# Nanobody variants against a bacterial lincosamide resistance protein

Target sequence: MQAELVLALWTLFEENDLQVCLDGGWAVDAALGQQTRPHGDLDIALPASRVPALRQLLSGLGFDEIPQPNSSEHNFVLQDRDGAQLDVHSYELNPDGSNRSGVAYIADHLSGEGWILGHRVRCVPPDWLVRFHAGYDLDDNDWHDVRLLCERFAIQVPDDFIPFLDRHSEE

Starting nanobody, numbered sequentially rather than by an antibody scheme: QLQLVESGGGLVQAGGSMRLSCAASGSINDYIMGWHRQAPGKQRELVAAILVDYTKYDDSVKGRFTISRDNTKNTVYLQMNSLKVEDTAVYYCARRLGLWTLDADYWGQGTQVTVSS

A model of the two together, with the target as the first chain:
């Protein structure tokens, strides 16, 4: 998904008061202030109460839901006619910012800011982005993202990534 | 239910300029809008598309044509400069279902543009 399309979608999300926060690979590049690698999809988090309005907006742009093994009311994938994918994560918070239901976000997860093509967006903060990468089947994109965040923001590299540090060759 | 009505076509000399307008009967704010054209005996082709401020152009018109929109008037424009005889076609406004495909759910009736040498 191109940065220009991400920004156009962001603008529509804001104009429709969808309260979207970016997560995943685009949130990493937003926190870094520049695109550092290609991204096939866009991960978003929003309140469950806003999901019906999101679905209506994206249906008008030619997005349809594609079934996934882990699809649920709160975690689903929309795809447009060009194959661009939007990974949707919905939540409800208690007034104190703790998770009430849906995907296990808390208010602190949703508190970051970043920039896409010089425009300010809300995203998962760098410390949480690094933590969210831990515990997965880790690949070179995960290491790329975590390394850049840890270098930029002075974050300690999680132990899960020690094997990637050891890949540097002697000599 | 959405109606799209093109206007501004006609006869123009090569090297001239022309502005097309597309009036929509409803809000276009949250949609991809585009201009397409069809010359006699040819397939319809994408000319330009716009989503918010993101624009796309066919290579044959880059630097000469500009798509724009006025959401308060529900109107899409195509400014055509440095017109060539090859730009002669019927021009269609569309509400599109993607930036890179030819899919659209609403089409205008078209306006003829004729570029004479």
């Amino acid at each position: 998904m191109q940065a220009e399309l991400v920004l156009a979608l962001w603008t529509l999300f804001e104009e429709n008061d969808l309260q979207v926060c970016l997560d995943g690979g685009w949130a990493v590049d937003a926190a870094l202030g520049q695109q550092t690698r290609p991204h096939g999809d866009l991960d978003i988090a929003l309140p469950a109460s806003r999901v019906p309005a999101l679905r209506q907006l994206l249906s008008g742009l030619g997005f349809d839901e594609i079934p996934q093994p882990n699809s649920s009311e709160h975690n689903f994938v929309l795809q447009d006619r060009d194959g661009a994918q939007l990974d949707v994560h919905s939540y409800e918070l208690n007034p104190d910012g703790s998770n009430r239901s849906g995907v296990a976000y808390i208010a602190d997860h949703l508190s970051g800011e970043g920039w896409i093509l010089g425009h300010r967006v809300r995203c998962v903060p760098p410390d949480w982005l690094v933590r969210f990468h831990a515990g997965y089947d880790l690949d070179d994109n995960d290491w790329h993202d975590v390394r850049l965040l840890c270098e930029r923001f002075a974050i300690q590299v999680p132990d899960d990534f020690i094997p990637f540090l050891d890949r540097h060759s002697e000599e | 239910q959405l109606q799209l009505v093109e206007s501004g076509g006609g006869l123009v000399q090569a090297g001239g300029s022309m502005r097309l307008s597309c009036a929509a009967s409803g809000s276009i704010n949250d949609y991809i809008m585009g201009w397409h054209r069809q010359a006699p005996g040819k397939q319809r082709e994408l000319v330009a598309a716009i989503l918010v401020d993101y624009t796309k152009y066919d290579d044959s018109v880059k630097g000469r044509f500009t798509i724009s929109r006025d959401n308060t008037k529900n109107t899409v424009y195509l400014q055509m400069n440095s017109l060539k005889v090859e730009d002669t076609a019927v021009y269609y406004c569309a509400r599109r279902l993607g930036l890179w495909t030819l899919d659209a759910d609403y089409w205008g009736q078209g306006t003829q543009v004729t570029v004479s040498s």

All structures and outcomes here are computed predictions about the binding interface, not measurements.

## Round 1: Positions 30 and 99

Changing aspartate 30 to histidine and leucine 99 to histidine is predicted to strongly disfavor complex formation. In the starting binder, Asp30 in CDR1 hydrogen-bonds to target Asn16 and rests against Leu57, close to the like-charged Glu15. Binder Leu99 in CDR3 makes a backbone hydrogen bond to target Asp82.

The variant cannot be placed reliably on the target, and neither histidine can be blamed alone. The start remains the running best.

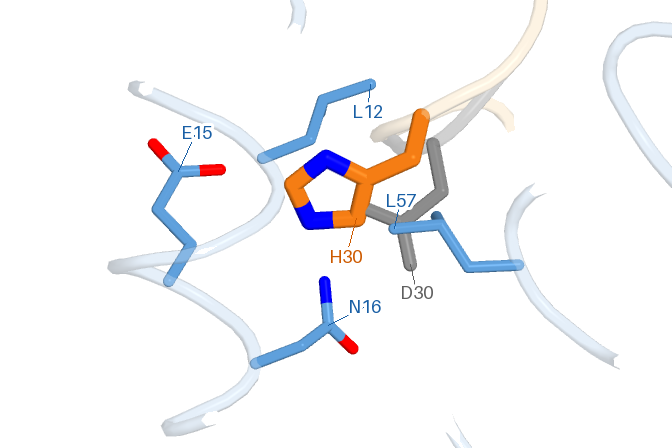
Aspartate 30 to histidine on the earlier pose, with the old side chain gray, the new one orange, and target Leu12, Glu15, Asn16 and Leu57 blue. In every panel, a dashed line is a polar contact in that particular model; the discussion ignores those that don't recur across predictions.

## Round 2: Position 32

If the binder's isoleucine 32 changes to leucine, the complex is expected to form less readily. This CDR1 isoleucine sits against target Leu61, which the leucine only grazes. Binder Leu51 picks up target Leu12, evidently without compensating. The two side chains are equal in size but branch differently, so shape may matter. Ile32 stays.

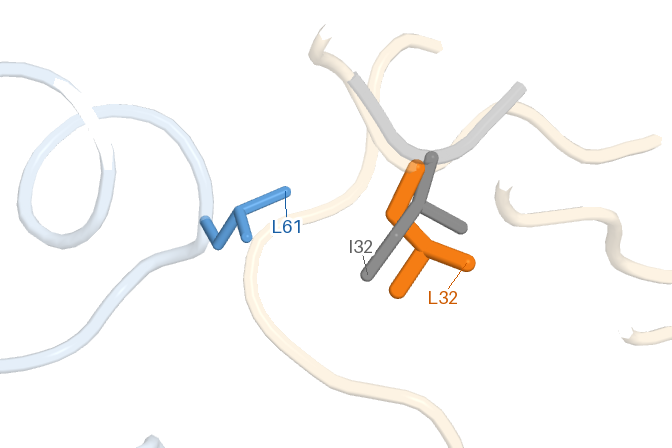
Isoleucine 32 to leucine beside target Leu61.

## Round 3: Positions 31 and 52

Carrying tyrosine 31 to tryptophan and valine 52 to threonine, the modelled complex appears far less stable than the running best. Binder Tyr31 in CDR1 lies against target Gly60, while Val52 in CDR2 nestles among the target's helical Ala8, Thr11 and Leu12.

Tryptophan adds bulk, and threonine brings a hydroxyl to a mostly nonpolar patch. Either could hurt, but no dependable pose emerges, and both are dropped.

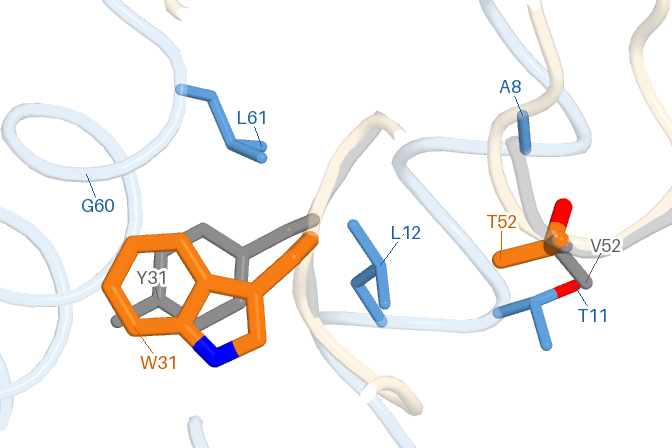
Valine 52 to threonine and tyrosine 31 to tryptophan, with target Ala8, Thr11, Leu12, Gly60 and Leu61.

## Round 4: Positions 30 and 51

If you change aspartate 30 to tyrosine and leucine 51 to tyrosine, predicted binding goes down sharply. Binder Leu51 in CDR2 touches target Ala8, and binder Asp30 meets target Asn16 and Leu57. Two large rings may crowd these helical surfaces, although the variant's placement is too uncertain to tell. Neither is kept.

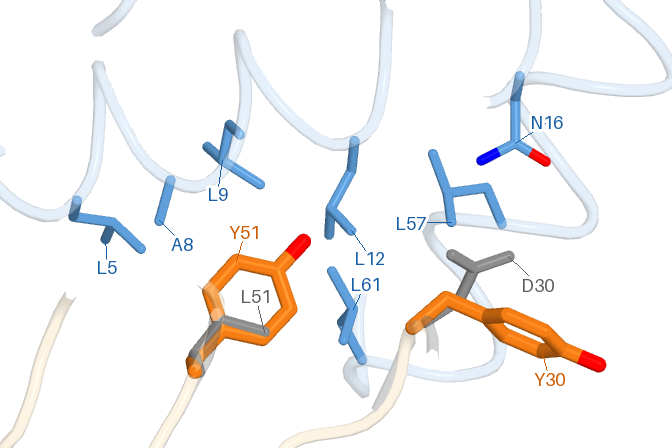
Aspartate 30 to tyrosine and leucine 51 to tyrosine on the earlier pose, with target Leu5, Ala8, Leu9, Leu12, Asn16, Leu57 and Leu61.

## Round 5: Position 54

Taken on its own, tyrosine 54 to asparagine appears to strongly disfavor predicted binding. The CDR2 tyrosine hydrogen-bonds to target Gln2 and leans on Glu4, whereas the variant finds no convincing placement. Asparagine can hydrogen-bond too, but probably lacks the reach and broad surface needed here. Tyr54 stays.

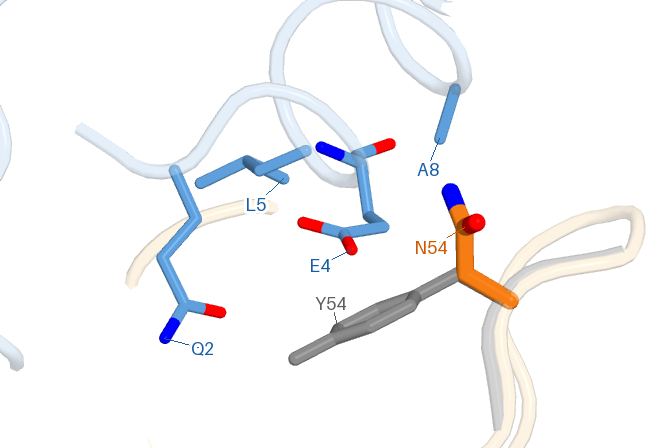
Tyrosine 54 to asparagine on the earlier pose, with target Gln2, Glu4, Leu5 and Ala8.

## Round 6: Position 52

If valine 52 changes to alanine, the complex is predicted to form less readily. Alanine keeps the contacts with target Ala8 and Thr11 but no longer reaches Leu12. Binder Leu51 now touches that leucine, yet valine's two methyl groups seem to fill the patch better. Val52 is retained.

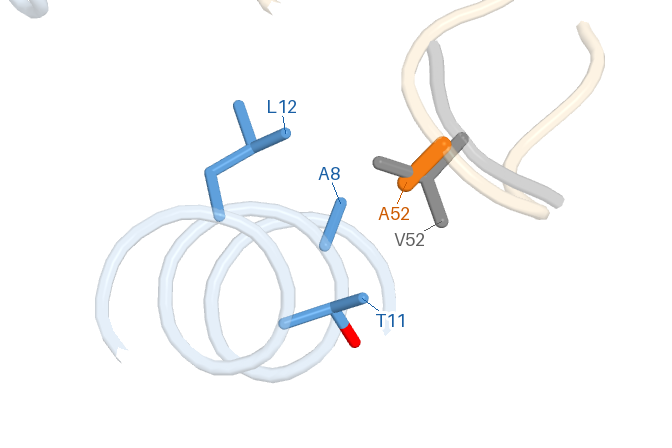
Valine 52 to alanine with target Ala8, Thr11 and Leu12.

## Round 7: Position 96

Carrying arginine 96 to lysine, the computed complex appears more stable than the running best. Both side chains are positive, and this CDR3 position only brushes target Gly60 either way. Binder Thr101 even loses its backbone hydrogen bond to target Asp82, so the contacts do not explain the gain. The Lys96 variant becomes the running best.

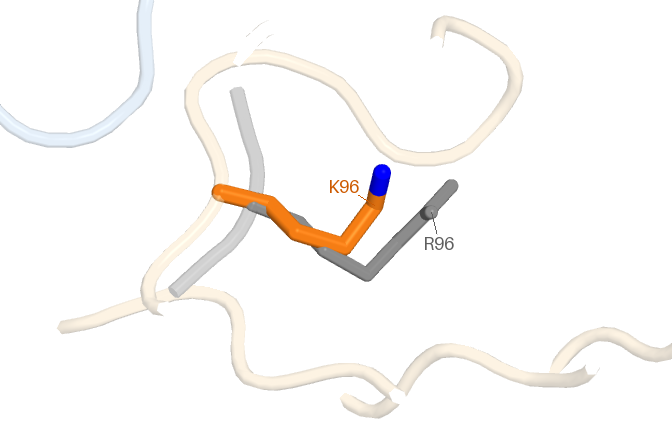
Arginine 96 to lysine, with no target residue near enough to draw.

## Round 8: Positions 54 and 99

If you change tyrosine 54 to valine and leucine 99 to arginine, expected binding falls steeply. In the running best, Tyr54 hydrogen-bonds to target Gln2 and covers Glu4 and Leu5, while binder Leu99 has its backbone bond to target Asp82.

Valine gives up the ring and hydroxyl, and arginine could bring a charge near nonpolar target residues such as Leu9 and Phe13. Without a trustworthy pose, both remain only suspects, and both are discarded.

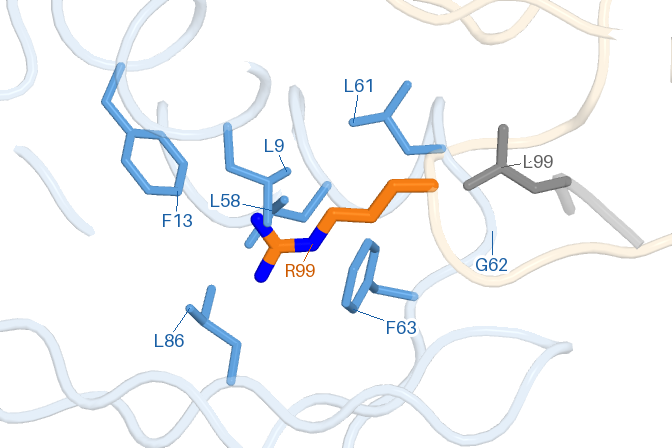
Leucine 99 to arginine on the earlier pose, with target Leu9, Phe13, Leu58, Leu61, Gly62, Phe63 and Leu86.

## Round 9: Position 29

Asparagine 29 to serine likely favors complex formation, according to the prediction. Both residues make only glancing contact with target Leu12, so the interface offers no clear reason. A smaller polar side chain might suit the CDR1 loop's shape. Ser29 joins Lys96 in the running best.

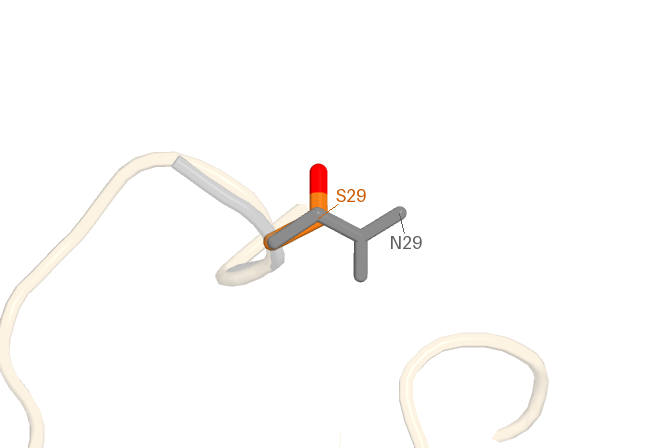
Asparagine 29 to serine, with no target residue near enough to draw.

## Round 10: Positions 30 and 100

If aspartate 30 changes to asparagine and tryptophan 100 to leucine, the complex is expected to form more readily. By now, binder Asp30 touches target Leu57 and sits near Glu15 without bonding to Asn16. Asparagine keeps the Leu57 contact, hydrogen-bonds to Asn16 and, being neutral, presumably relieves repulsion from Glu15.

In CDR3, Leu100 preserves the tryptophan's packing and backbone hydrogen bond with target Asp82, suggesting that the large ring is dispensable. The two contributions cannot be separated, and both changes are carried forward.

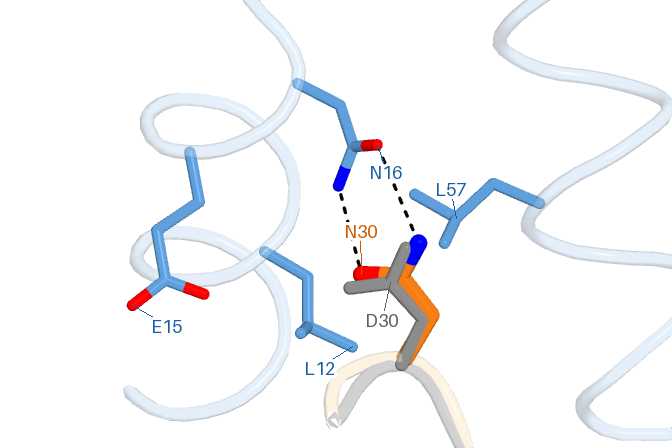
Aspartate 30 to asparagine with target Leu12, Glu15, Asn16 and Leu57.

## Round 11: Positions 30 and 97

Carrying asparagine 30 to glutamine and leucine 97 to glutamate, the modelled complex appears much less stable than the running best. Binder Asn30 meets target Asn16 and Leu57, and glutamine's extra carbon may misplace the amide. Leu97 in CDR3 fits against the target's loop residues Gly62 and Arg81, where glutamate would trade a nonpolar surface for a charge.

No reliable pose is available to test either idea, and neither change is kept.

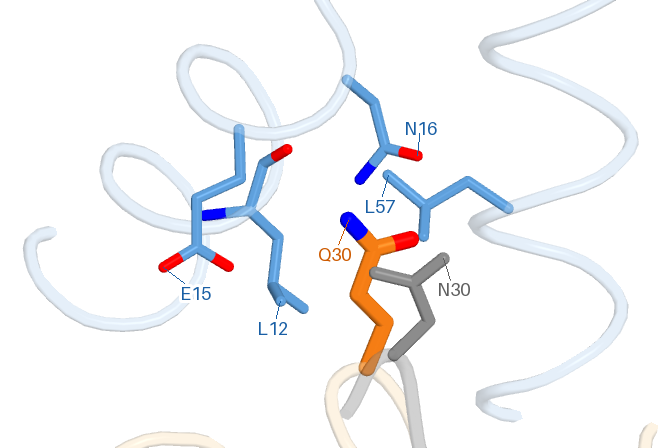
Asparagine 30 to glutamine on the earlier pose, with target Leu12, Glu15, Asn16 and Leu57.

## Round 12: Position 101

If you change threonine 101 to tyrosine, predicted binding drops a long way. Both CDR3 residues touch target Arg81, but tyrosine loses the backbone hydrogen bond to Asp82, which threonine has regained in the running best. Binder Leu97 also comes away from target Gly62 and Arg81, suggesting that the ring displaces the loop. Thr101 stays.

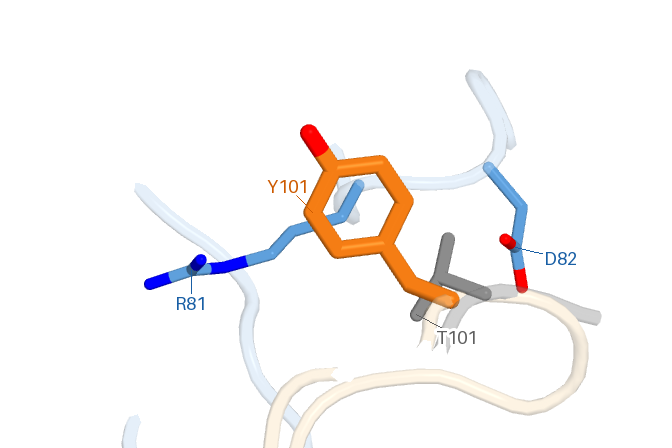
Threonine 101 to tyrosine with target Arg81 and Asp82.

## Round 13: Position 103

By itself, aspartate 103 to leucine appears to disfavor computed binding. This CDR3 aspartate forms a salt bridge with target Arg81, whereas leucine can only rest against it. Binder Leu97 also loses its contact with that arginine, and binder Thr101 its backbone bond to target Asp82. The charge pair probably helps seat the whole loop, and Asp103 is retained.

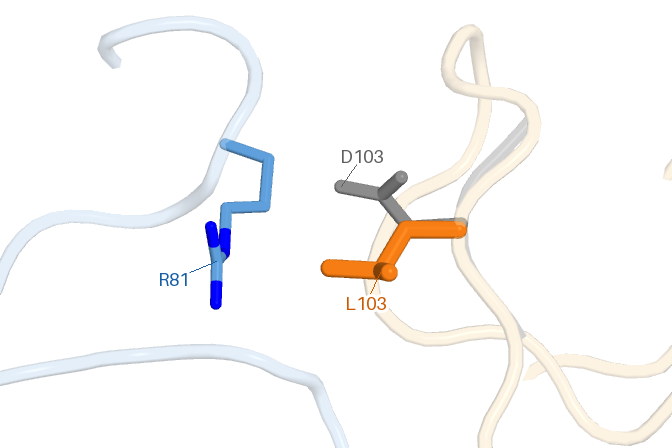
Aspartate 103 to leucine beside target Arg81.

## Round 14: Position 97

Leucine 97 to aspartate is predicted to heavily disfavor complex formation. Leucine lies against target Gly62 and Arg81, while the variant has no credible docked arrangement. A nearby arginine does not guarantee that an acid fits: this position seems to need leucine's nonpolar shape, and stripping water from a carboxylate is costly. Leu97 stays.

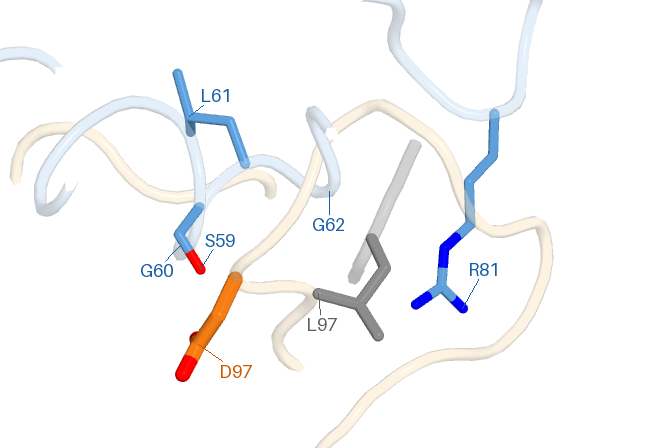
Leucine 97 to aspartate on the earlier pose, with target Ser59, Gly60, Leu61, Gly62 and Arg81.

## Round 15: Position 32

If isoleucine 32 changes to alanine, the complex is expected to form about as readily. Alanine scarcely reaches target Leu61, so that contact looks dispensable. Its loss therefore cannot alone explain round 2, where leucine's own shape may be the problem. The running best keeps Ile32.

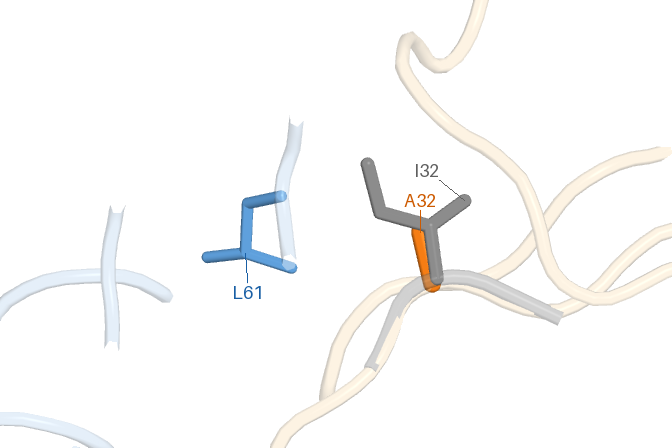
Isoleucine 32 to alanine beside target Leu61.

## Round 16: Positions 54 and 97

Carrying tyrosine 54 to histidine and leucine 97 to isoleucine, the predicted complex appears far less stable than the running best. Binder Tyr54 now lies on target Glu4 and Leu5 without the Gln2 bond, and binder Leu97 still meets target Gly62 and Arg81.

Histidine is a smaller, more polar ring, and isoleucine branches nearer the backbone. Either might spoil the fit, but the pose is unresolved. Both are dropped.

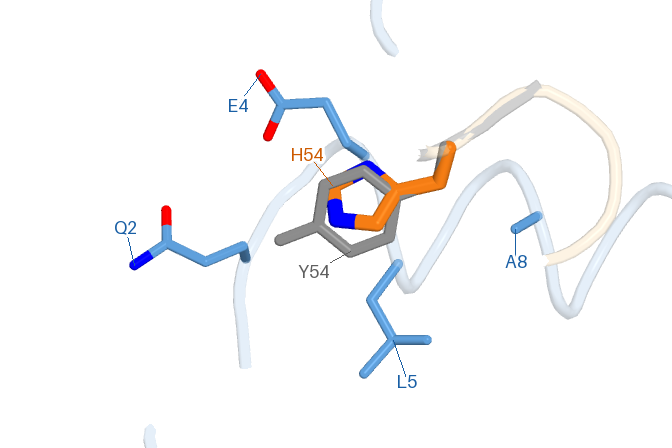
Tyrosine 54 to histidine on the earlier pose, with target Gln2, Glu4, Leu5 and Ala8.

## Round 17: Position 99

If you change leucine 99 to isoleucine, predicted binding roughly stays put. The backbone hydrogen bond to target Asp82 survives, plausibly because a similar nonpolar side chain leaves the main chain in place. Binder Lys56 gains a hydrogen bond to target Gln2 without clear benefit, and Leu99 stays.

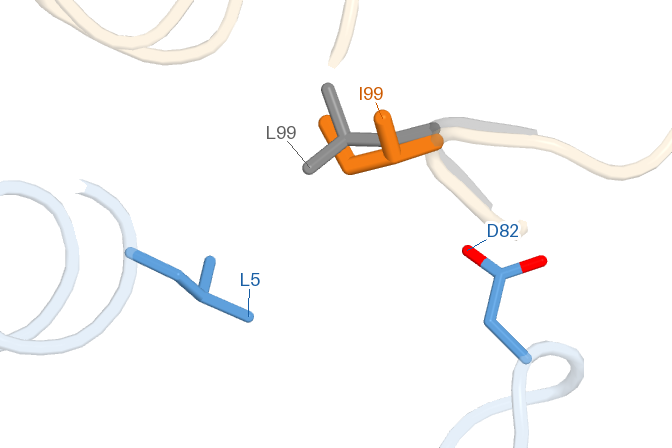
Leucine 99 to isoleucine with target Leu5 and Asp82.

## The overall best and what the predictions favor

The round 10 design is the overall best, with predicted binding far better than the start. It carries asparagine 29 to serine, aspartate 30 to asparagine, arginine 96 to lysine and tryptophan 100 to leucine.

Its sequence: QLQLVESGGGLVQAGGSMRLSCAASGSISNYIMGWHRQAPGKQRELVAAILVDYTKYDDSVKGRFTISRDNTKNTVYLQMNSLKVEDTAVYYCARKLGLLTLDADYWGQGTQVTVSS

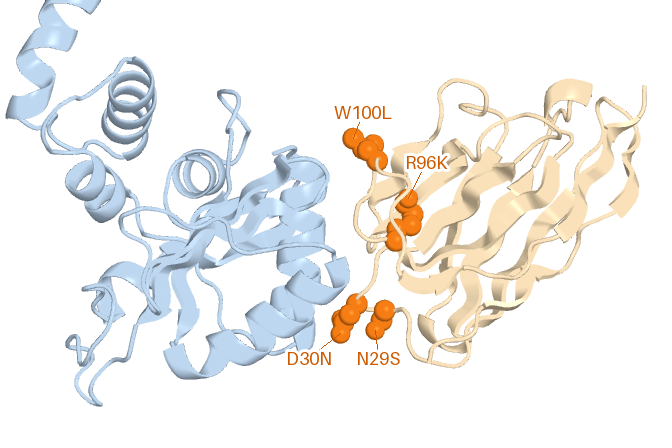
The whole final complex, with the target pale blue, the binder pale orange and side chains differing from the start as orange spheres.

Along the target's first helix, the predictions favor nonpolar packing from binder Val52 and Leu51, alongside a broad tyrosine ring at 54. Near target Glu15 and Asn16, they favor a compact neutral amide at binder position 30, though only as tested together with Leu100. Binder Ser29 and Lys96 are preferred for reasons the contacts leave open.

Around target Arg81 and Asp82, they favor a closely seated CDR3: leucine at 97, a small threonine at 101, an acid at 103 and backbone hydrogen bonds from 99 through 101. Alanine at binder position 32 and isoleucine at 99 are tolerated. The changes they most clearly advise against are shrinking 52 or 54, placing leucine at 32 or an acid at 97, adding a bulky ring at 101 and removing the charge at 103.